Designing a nanobody against a CipC-like antibiotic response protein

The target is a CipC-like antibiotic response protein from the leotiomyceta fungi, and the sequence used here may be just one domain of it.

Target sequence: MFGWDDAQQSHQEVYGQGGYDNQAKFSHELIGGAAAFEGMKLFEDRQRSEGKPVSHQFAKELLAGFVGGEVDKLAETKGMDAWDAEQAKRKGKQQAENMYDQHYDGMDQYNPNQRDQPNFNY

The binder is a 117-residue nanobody, numbered sequentially along its chain rather than by an antibody scheme.

Starting nanobody: QVQLAESGGGLVQPGGSLRLSCSASGGFDGIFLMGWYRQAPGKQRELVASILLLLGGPTNYADSVKGRFTISRDNVEKRVYLEMNNLKPEDTAVYYCNAIKGVLEYWGQGTQVTVSS

The two are predicted to dock like this:
């Protein structure tokens, strides 16, 4: 089960400067992991700006929405067909949920006032 | 690009009701979150209610409107509604429809709600 370190590595490989541009080397895990990292960042930026608690269900479904959106963006730029994009979404959403569960372990709900956001810098 | 169109604002007495409506150009295609924010003069914009358009469709409400406001969706008409009951003077604001499609957030032009005797 993939976690934060895997997502960061995937994100660096997909978005990194001077990056890999060979279309024959994408995988659903690579695209999914990169999208999970970026989707988590988009989720945290938005929810920290709101500053209010939400249920874990609401948080996870919103996170999944951002991950799906990021996969769609990558699919367009990388020339992925709909089936490959859907597989990457499934992988990315699961990885993002694992990352969420790892970071927010022990909380009754998502509460930006009681836990610092994950570290997105690498 | 998504264009959001709000309707249903107006003047109402305290205790009254209004129903706001929002439509998105192109329907719900790719939109996974819609909601309502409000901004009173001199105040920061605040979330009122939101609804996820994927999966089970969970909702989220500001504490100040829980039990009085209901957000809902109509998949046939491709609209999101905010039913506002038991309105109070502090609910007076411009109400903005909001949507997220992909990784981008979109806003409507706003509709004025005024609760006054």
């Amino acid at each position: 089960m993939f976690g934060w370190d895997d997502a960061q590595q995937s994100h660096q490989e997909v978005y990194g400067q001077g990056g890999y541009d060979n279309q024959a080397k994408f995988s659903h895990e690579l695209i999914g992991g990169a999208a999970a990292f970026e989707g988590m960042k988009l989720f945290e930026d938005r929810q920290r700006s709101e500053g209010k608690p939400v249920s874990h269900q609401f948080a996870k479904e919103l996170l999944a929405g951002f991950v799906g959106g990021e996969v769609d963006k990558l699919a367009e730029t990388k020339g992925m067909d709909a089936w490959d994009a859907e597989q990457a979404k499934r992988k990315g959403k699961q990885q993002a949920e694992n990352m969420y569960d790892q970071h927010y372990d022990g909380m009754d709900q998502y509460n930006p006032n009681q836990r610092d956001q994950p570290n997105f810098n690498y | 690009q998504v264009q959001l169109a709000e309707s249903g604002g107006g003047l109402v007495q305290p205790g009254g009701s209004l129903r706001l409506s929002c439509s998105a150009s192109g329907g719900f295609d790719g939109i996974f979150l819609m909601g309502w924010y409000r901004q009173a003069p001199g105040k920061q914009r605040e979330l009122v209610a939101s609804i996820l358009l994927l999966l089970g469709g969970p909702t989220n409400y500001a504490d100040s409107v829980k039990g009085r406001f209901t957000i809902s969706r109509d998949n046939v008409e491709k609209r999101v509604y905010l039913e506002m009951n038991n309105l109070k003077p502090e609910d007076t604001a411009v109400y903005y429809c909001n949507a997220i499609k992909g990784v981008l957030e979109y806003w409507g032009q706003g509709t004025q709600v005024t609760v006054s005797s």

The site is largely helical. It combines the target's nonpolar L42, F58, L62 and F66, the exposed backbone at G65 and G69, and the charged R46, E50, E61 and E70. All structures here are computer models, and every effect on binding is predicted from them, not measured. Each round makes its swaps in the nanobody and compares the result with the running best, initially the starting design.

1. Does L33→Y, at a CDR1 leucine that only grazes the target's R46, F58 and L62, improve predicted binding? Yes, and the swap is kept. The tyrosine rests against all three, and the nanobody's N98 gains a hydrogen bond to R46. The larger ring probably fills space that leucine left open, offering a flat face suited to both nonpolar side chains and arginine.

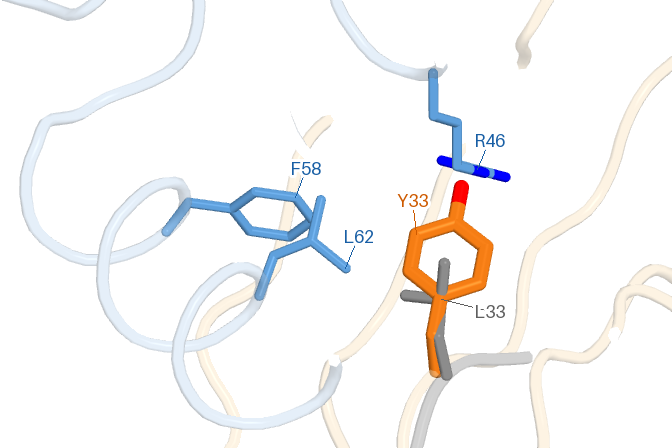
L33→Y beside the target's R46, F58 and L62, with the old side chain gray, the new one orange and target residues blue. In every panel, a dashed line is a polar contact in that particular model; a bond that most other predictions lack is treated as absent in the text.

2. In CDR2, P58 lies against the target's Q57, F58 and E61, while T59 just brushes F58. Would P58→A with T59→G be a step backward? Yes, predicted binding worsens, and both are dropped. Alanine hardly reaches F58 or E61, and glycine stays peripheral. Lost nonpolar surface and a looser backbone are both plausible causes.

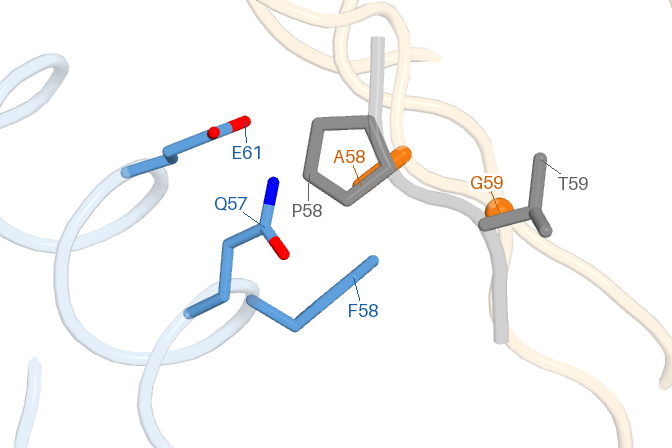
P58→A and T59→G near the target's Q57, F58 and E61.

3. F32 in CDR1 covers the target's L62, G65 and F66, and I100 in CDR3 meets R46 and F66. Would trading the running best for the F32→S, I100→K variant improve our hit? No, it is a large predicted setback and is discarded. The model cannot place this nanobody reliably, so its contacts are unknown. Removing both nonpolar neighbors of F66 while bringing a positive charge near R46 could be responsible, though neither swap is tested alone.

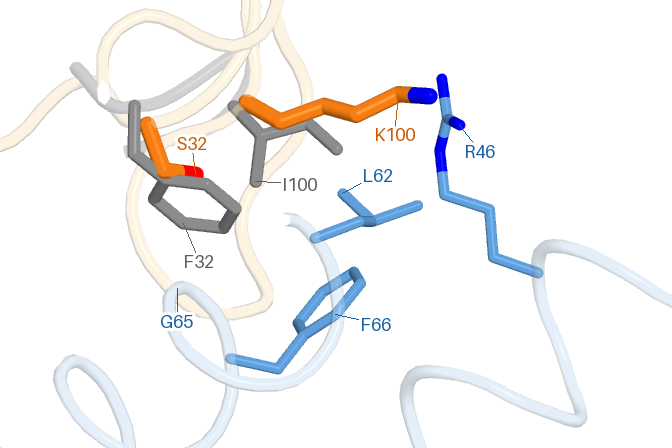
F32→S and I100→K laid onto the earlier design's pose, with the target's R46, L62, G65 and F66.

4. Does predicted binding improve with F32→R, replacing the ring over the target's L62, G65 and F66, and L54→V, shortening a CDR2 side chain that skims G65? No, it gets much worse, and the running best stays. Again there is no trustworthy binding geometry to inspect. A charged arginine may be costly on that nonpolar patch, but the valine's share cannot be separated out.

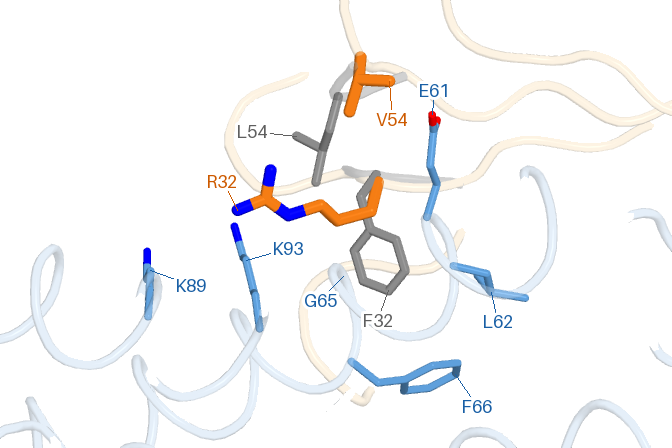
F32→R and L54→V with the target's E61, L62, G65, F66, K89 and K93.

5. S50 in CDR2 sits at the fringe of the target's F58, and P58 meets Q57, F58 and E61. Would S50→V with P58→K be a step backward? Yes, predicted binding falls sharply, so neither is kept. Valine does reach F58, and lysine hydrogen-bonds to Q57 while lying along E61. However, the lysine and the nanobody's Y33 are both out of contact with F58, and V103 leaves the target's G69. The new contacts seem a poor exchange for that disturbed fit.

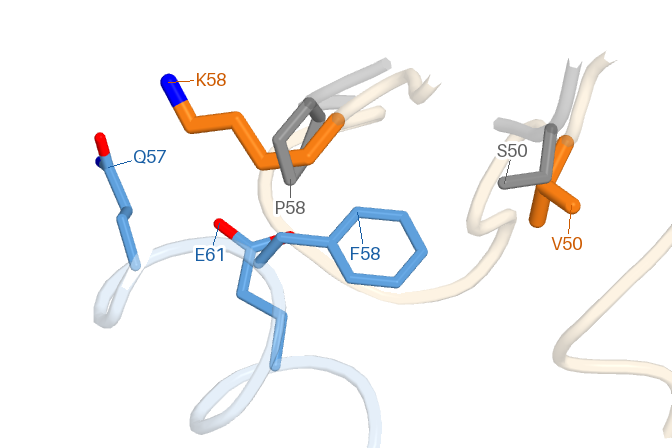
S50→V and P58→K beside the target's Q57, F58 and E61.

6. Would P58→V on its own, at the proline touching the target's Q57, F58 and E61, give a better hit than the running best? No, the prediction is a lateral change, and proline stays. Valine holds on to Q57 and F58 but not E61. A compact nonpolar side chain apparently serves here even without proline's rigid ring.

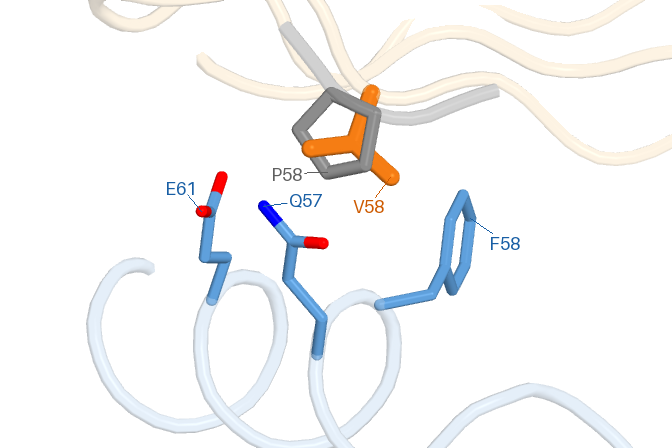
P58→V next to the target's Q57, F58 and E61.

7. In CDR2, L54 makes only glancing contact with the target's G65, as G56 does with E61. Does L54→T with G56→S improve predicted binding? Yes, and both join the running best. Threonine settles against E61 and hydrogen-bonds to it, while serine bonds to both Q57 and E61. Short hydroxyl side chains are natural partners for a glutamate, which likely explains the pair's gain.

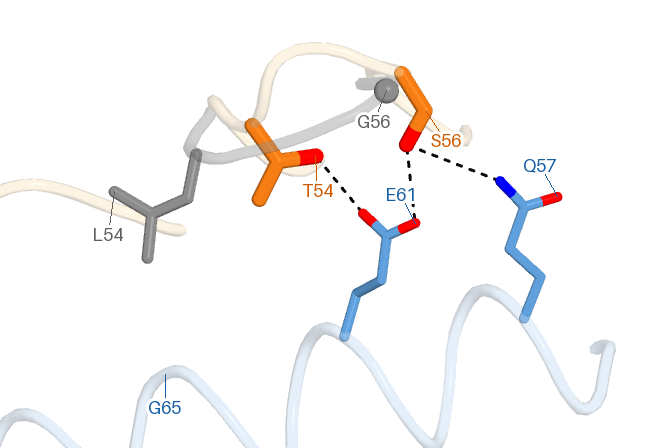
L54→T and G56→S with the target's Q57, E61 and G65.

8. P58 now rests on the target's F58 and E61, and V103 in CDR3 on L42, G69 and E70. Would P58→L with V103→T be a step backward? No, it is a predicted step forward, and both are carried on. Leucine covers Q57 and F58, and threonine keeps valine's partners while adding K73. Elsewhere, the nanobody's framework L47 reaches the target's E50, although L52 loses L62 and S56 loses its bond to Q57. Leucine may fit F58 better, and threonine may suit its charged neighbors, but the credit belongs to the pair.

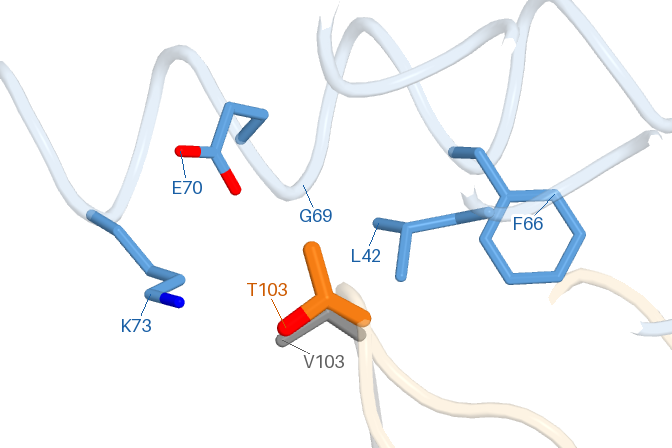
V103→T among the target's L42, F66, G69, E70 and K73.

9. T103 touches the target's L42, G69, E70 and K73. Would switching to the T103→I variant improve our hit? No, it is a sideways move in the model, so threonine remains. Isoleucine keeps these contacts except K73. This suggests that the branched shape shared by valine, threonine and isoleucine matters more than the hydroxyl.

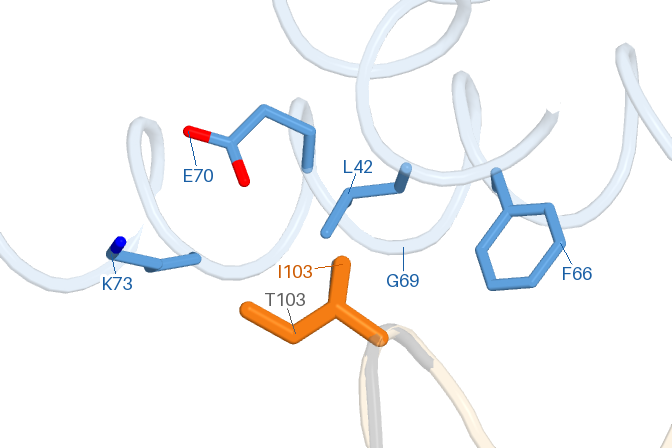
T103→I among the target's L42, F66, G69, E70 and K73.

10. In CDR3, G102 lightly skirts the target's G65, F66 and G69, while E105 lies against R46 and forms a salt bridge with it. Does G102→L with E105→W improve predicted binding? No, it makes it worse, and both are set aside. Leucine reaches G69 and D72, and tryptophan still leans on R46 but cannot balance its charge. The nanobody's Y33 gains a hydrogen bond to R46 and L52 regains the target's L62, yet these apparently fail to make up for the lost salt bridge.

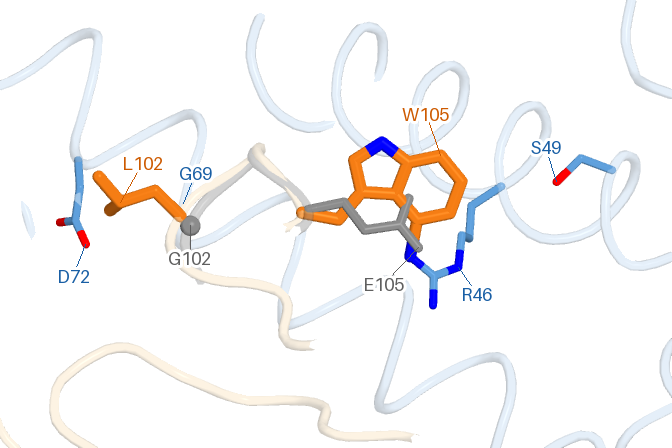
G102→L and E105→W with the target's R46, S49, G69 and D72.

11. F32 covers the target's L62, G65 and F66, and S56 hydrogen-bonds to E61. Would F32→G with S56→H be a step backward? No, the prediction is more like standing still, and the running best is unchanged. Glycine makes no lasting contact, and T103 slips away from the target's K73, while histidine both bonds to E61 and rests against it. Either histidine compensates or the F32 ring matters less than its contacts suggest. Losing that ring may therefore not explain rounds 3 and 4 by itself.

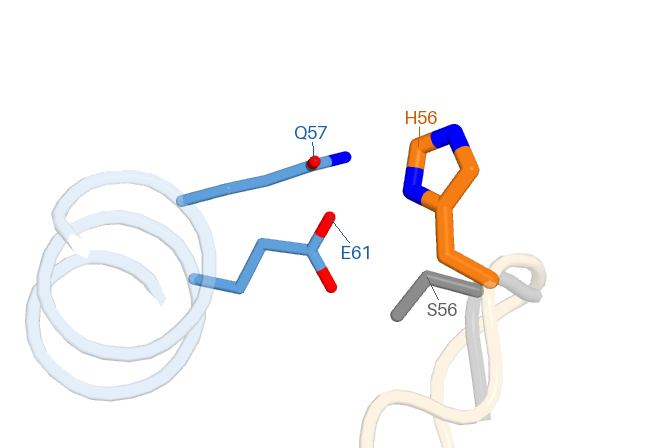
S56→H beside the target's Q57 and E61.

12. T59 is only just in reach of the target's F58, as G102 is of G65, F66 and G69. Would the T59→S, G102→L variant make a better hit? No, predicted binding is about level, and it is not adopted. Serine remains marginal, and leucine again meets G69 and D72. The nanobody's L52 picks up the target's L62, and T103 hydrogen-bonds to K73, without evident benefit. Since leucine is tolerated here, E105→W becomes the likelier cause of the decline in round 10.

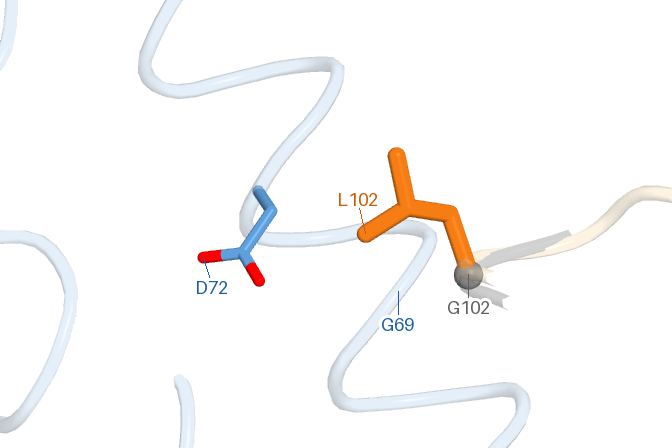
G102→L near the target's G69 and D72.

13. Y33 spans the target's R46, F58 and L62, and L58 lies on Q57 and F58. Does Y33→E with L58→H improve predicted binding? No, it makes it far worse, and neither is retained. Glutamate forms a salt bridge with R46 and keeps L62, and histidine hydrogen-bonds to Q57. Both positions lose F58, however, and the nanobody's L47 loses the target's E50. As in round 5, new polar bonds seem unable to pay for uncovering F58.

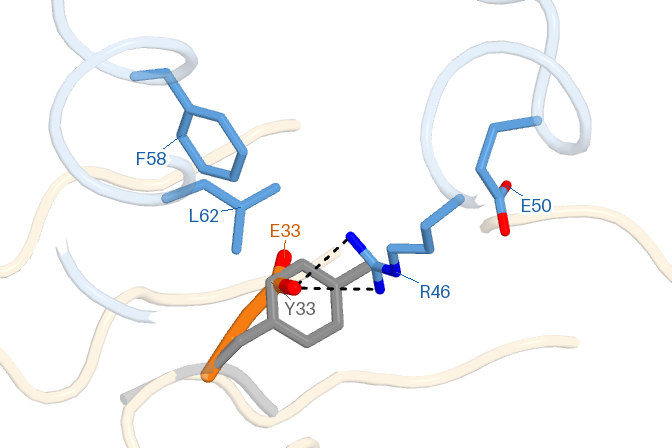
Y33→E with the target's R46, E50, F58 and L62.

14. Would L58→I, at the leucine against the target's Q57 and F58, be a step backward? No, predicted binding holds steady, and leucine stays. Isoleucine meets the same residues, so nonpolar bulk appears to count for more here than exactly where the side chain branches.

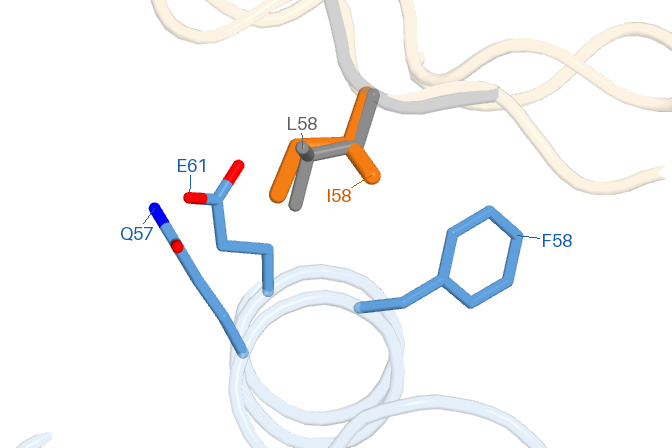
L58→I beside the target's Q57, F58 and E61.

15. Y33 sits against the target's R46, F58 and L62, and S56 bonds to E61. Would replacing the running best with the Y33→R, S56→Y variant improve our hit? No, it is a predicted setback and is left behind. Arginine keeps L62 and forms a salt bridge with E50, but it loses F58 and comes close to the like-charged R46. Tyrosine only brushes Q57 and E61, and the nanobody's L52 trades the target's E61 for L62. Charge repulsion, reduced cover on F58 and the missing bond to E61 could all contribute.

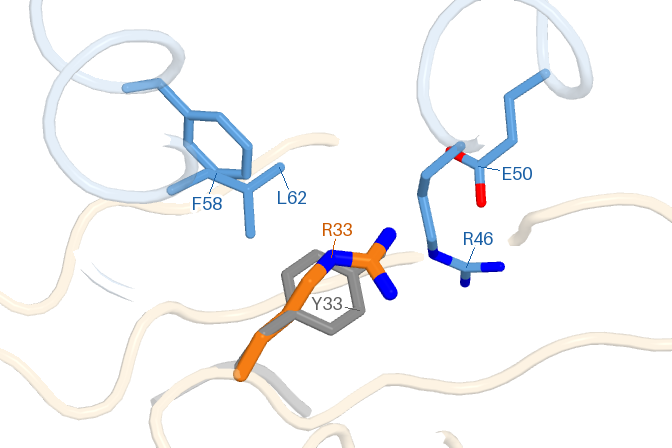
Y33→R with the target's R46, E50, F58 and L62.

16. F32 lies over the target's L62, G65 and F66, and G102 grazes G65, F66 and G69. Does F32→Y with G102→L improve predicted binding? No, it is roughly neutral, so the running best stands. Tyrosine keeps L62 and G65 and hydrogen-bonds to the backbone of F66. Leucine reaches G69 and D72, and the nanobody's T103 bonds to the target's K73. The contacts do not explain why these additions bring no gain.

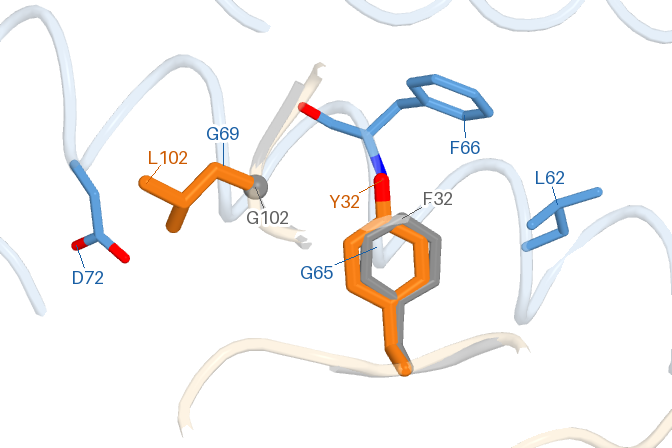
F32→Y and G102→L with the target's L62, G65, F66, G69 and D72.

17. Would N98→P, at the CDR3 asparagine that hydrogen-bonds to the target's R46, be a step backward? No, predicted binding hardly moves, and asparagine is retained. Proline has no consistent target contact, but the nanobody's Y33 now hydrogen-bonds to R46. The arginine may simply exchange one partner for another.

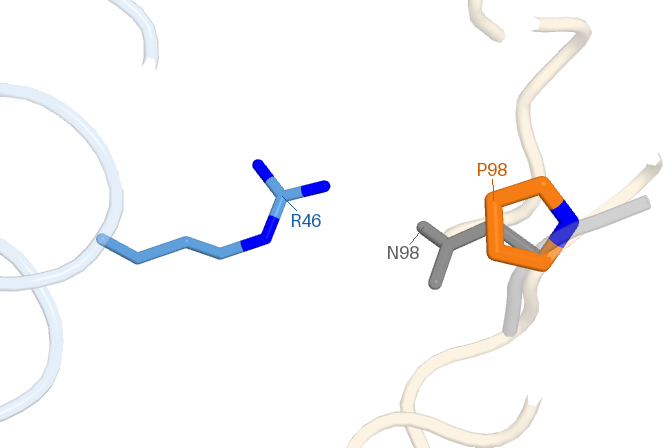
N98→P near the target's R46.

18. Y33 contacts the target's R46, F58 and L62, and T54 hydrogen-bonds to E61. Would the Y33→G, T54→S variant improve on the running best? No, the model predicts a setback, and both swaps are dropped. Serine preserves the bond to E61, but glycine has no stable hold on the target, and the nanobody's L47 loses the target's E50. The missing tyrosine ring is the likelier cause, in line with round 1.

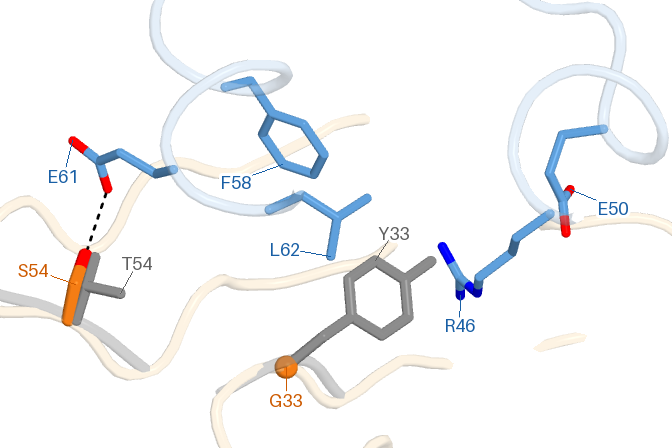
Y33→G and T54→S with the target's R46, E50, F58, E61 and L62.

The overall best is the design from round 8, carrying L33→Y, L54→T, G56→S, P58→L and V103→T. It is predicted to bind far better than the starting nanobody, and its interface is modelled with confidence.

Final nanobody: QVQLAESGGGLVQPGGSLRLSCSASGGFDGIFYMGWYRQAPGKQRELVASILLTLSGLTNYADSVKGRFTISRDNVEKRVYLEMNNLKPEDTAVYYCNAIKGTLEYWGQGTQVTVSS

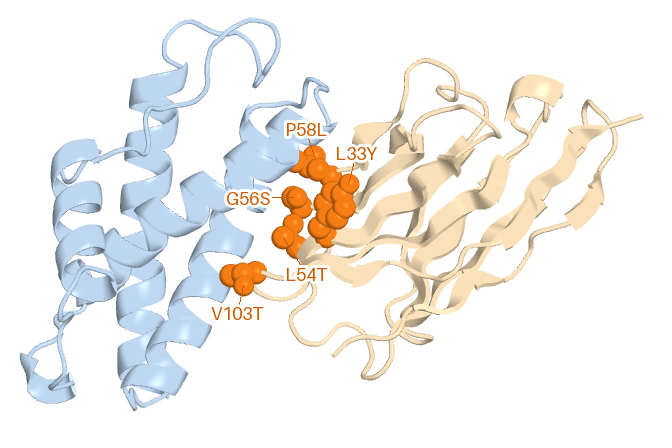
The whole final complex, with the target pale blue, the nanobody pale orange and side chains that differ from the start as orange spheres.

What does this target want from a binder? The predictions favor keeping its F58 well covered, with tyrosine at nanobody position 33 and a nonpolar side chain such as leucine or isoleucine at 58, supported by L52 and framework N60. Beside the target's E61, they favor hydrogen-bond donors, here T54 and S56.

Around the target's R46, the favored design keeps the E105 salt bridge, the nonpolar I100, which also meets the target's F66, and framework Y37, which bonds to R46 and E50 but was never varied. A branched threonine or isoleucine suits position 103, against the target's L42, G69 and E70. Positions 32, 98 and 102 look more forgiving, although both variants with serine or arginine at 32 lost a reliable pose.

The predictions argue against charged residues or glycine at 33, against lysine, histidine or alanine at 58, against positive charge near the target's R46, and against giving up the salt bridge from 105. Those warnings all rest on paired swaps, so individual blame is uncertain. The recurring pattern is that an added hydrogen bond or salt bridge does not rescue a design that loses its nonpolar fit around the target's F58.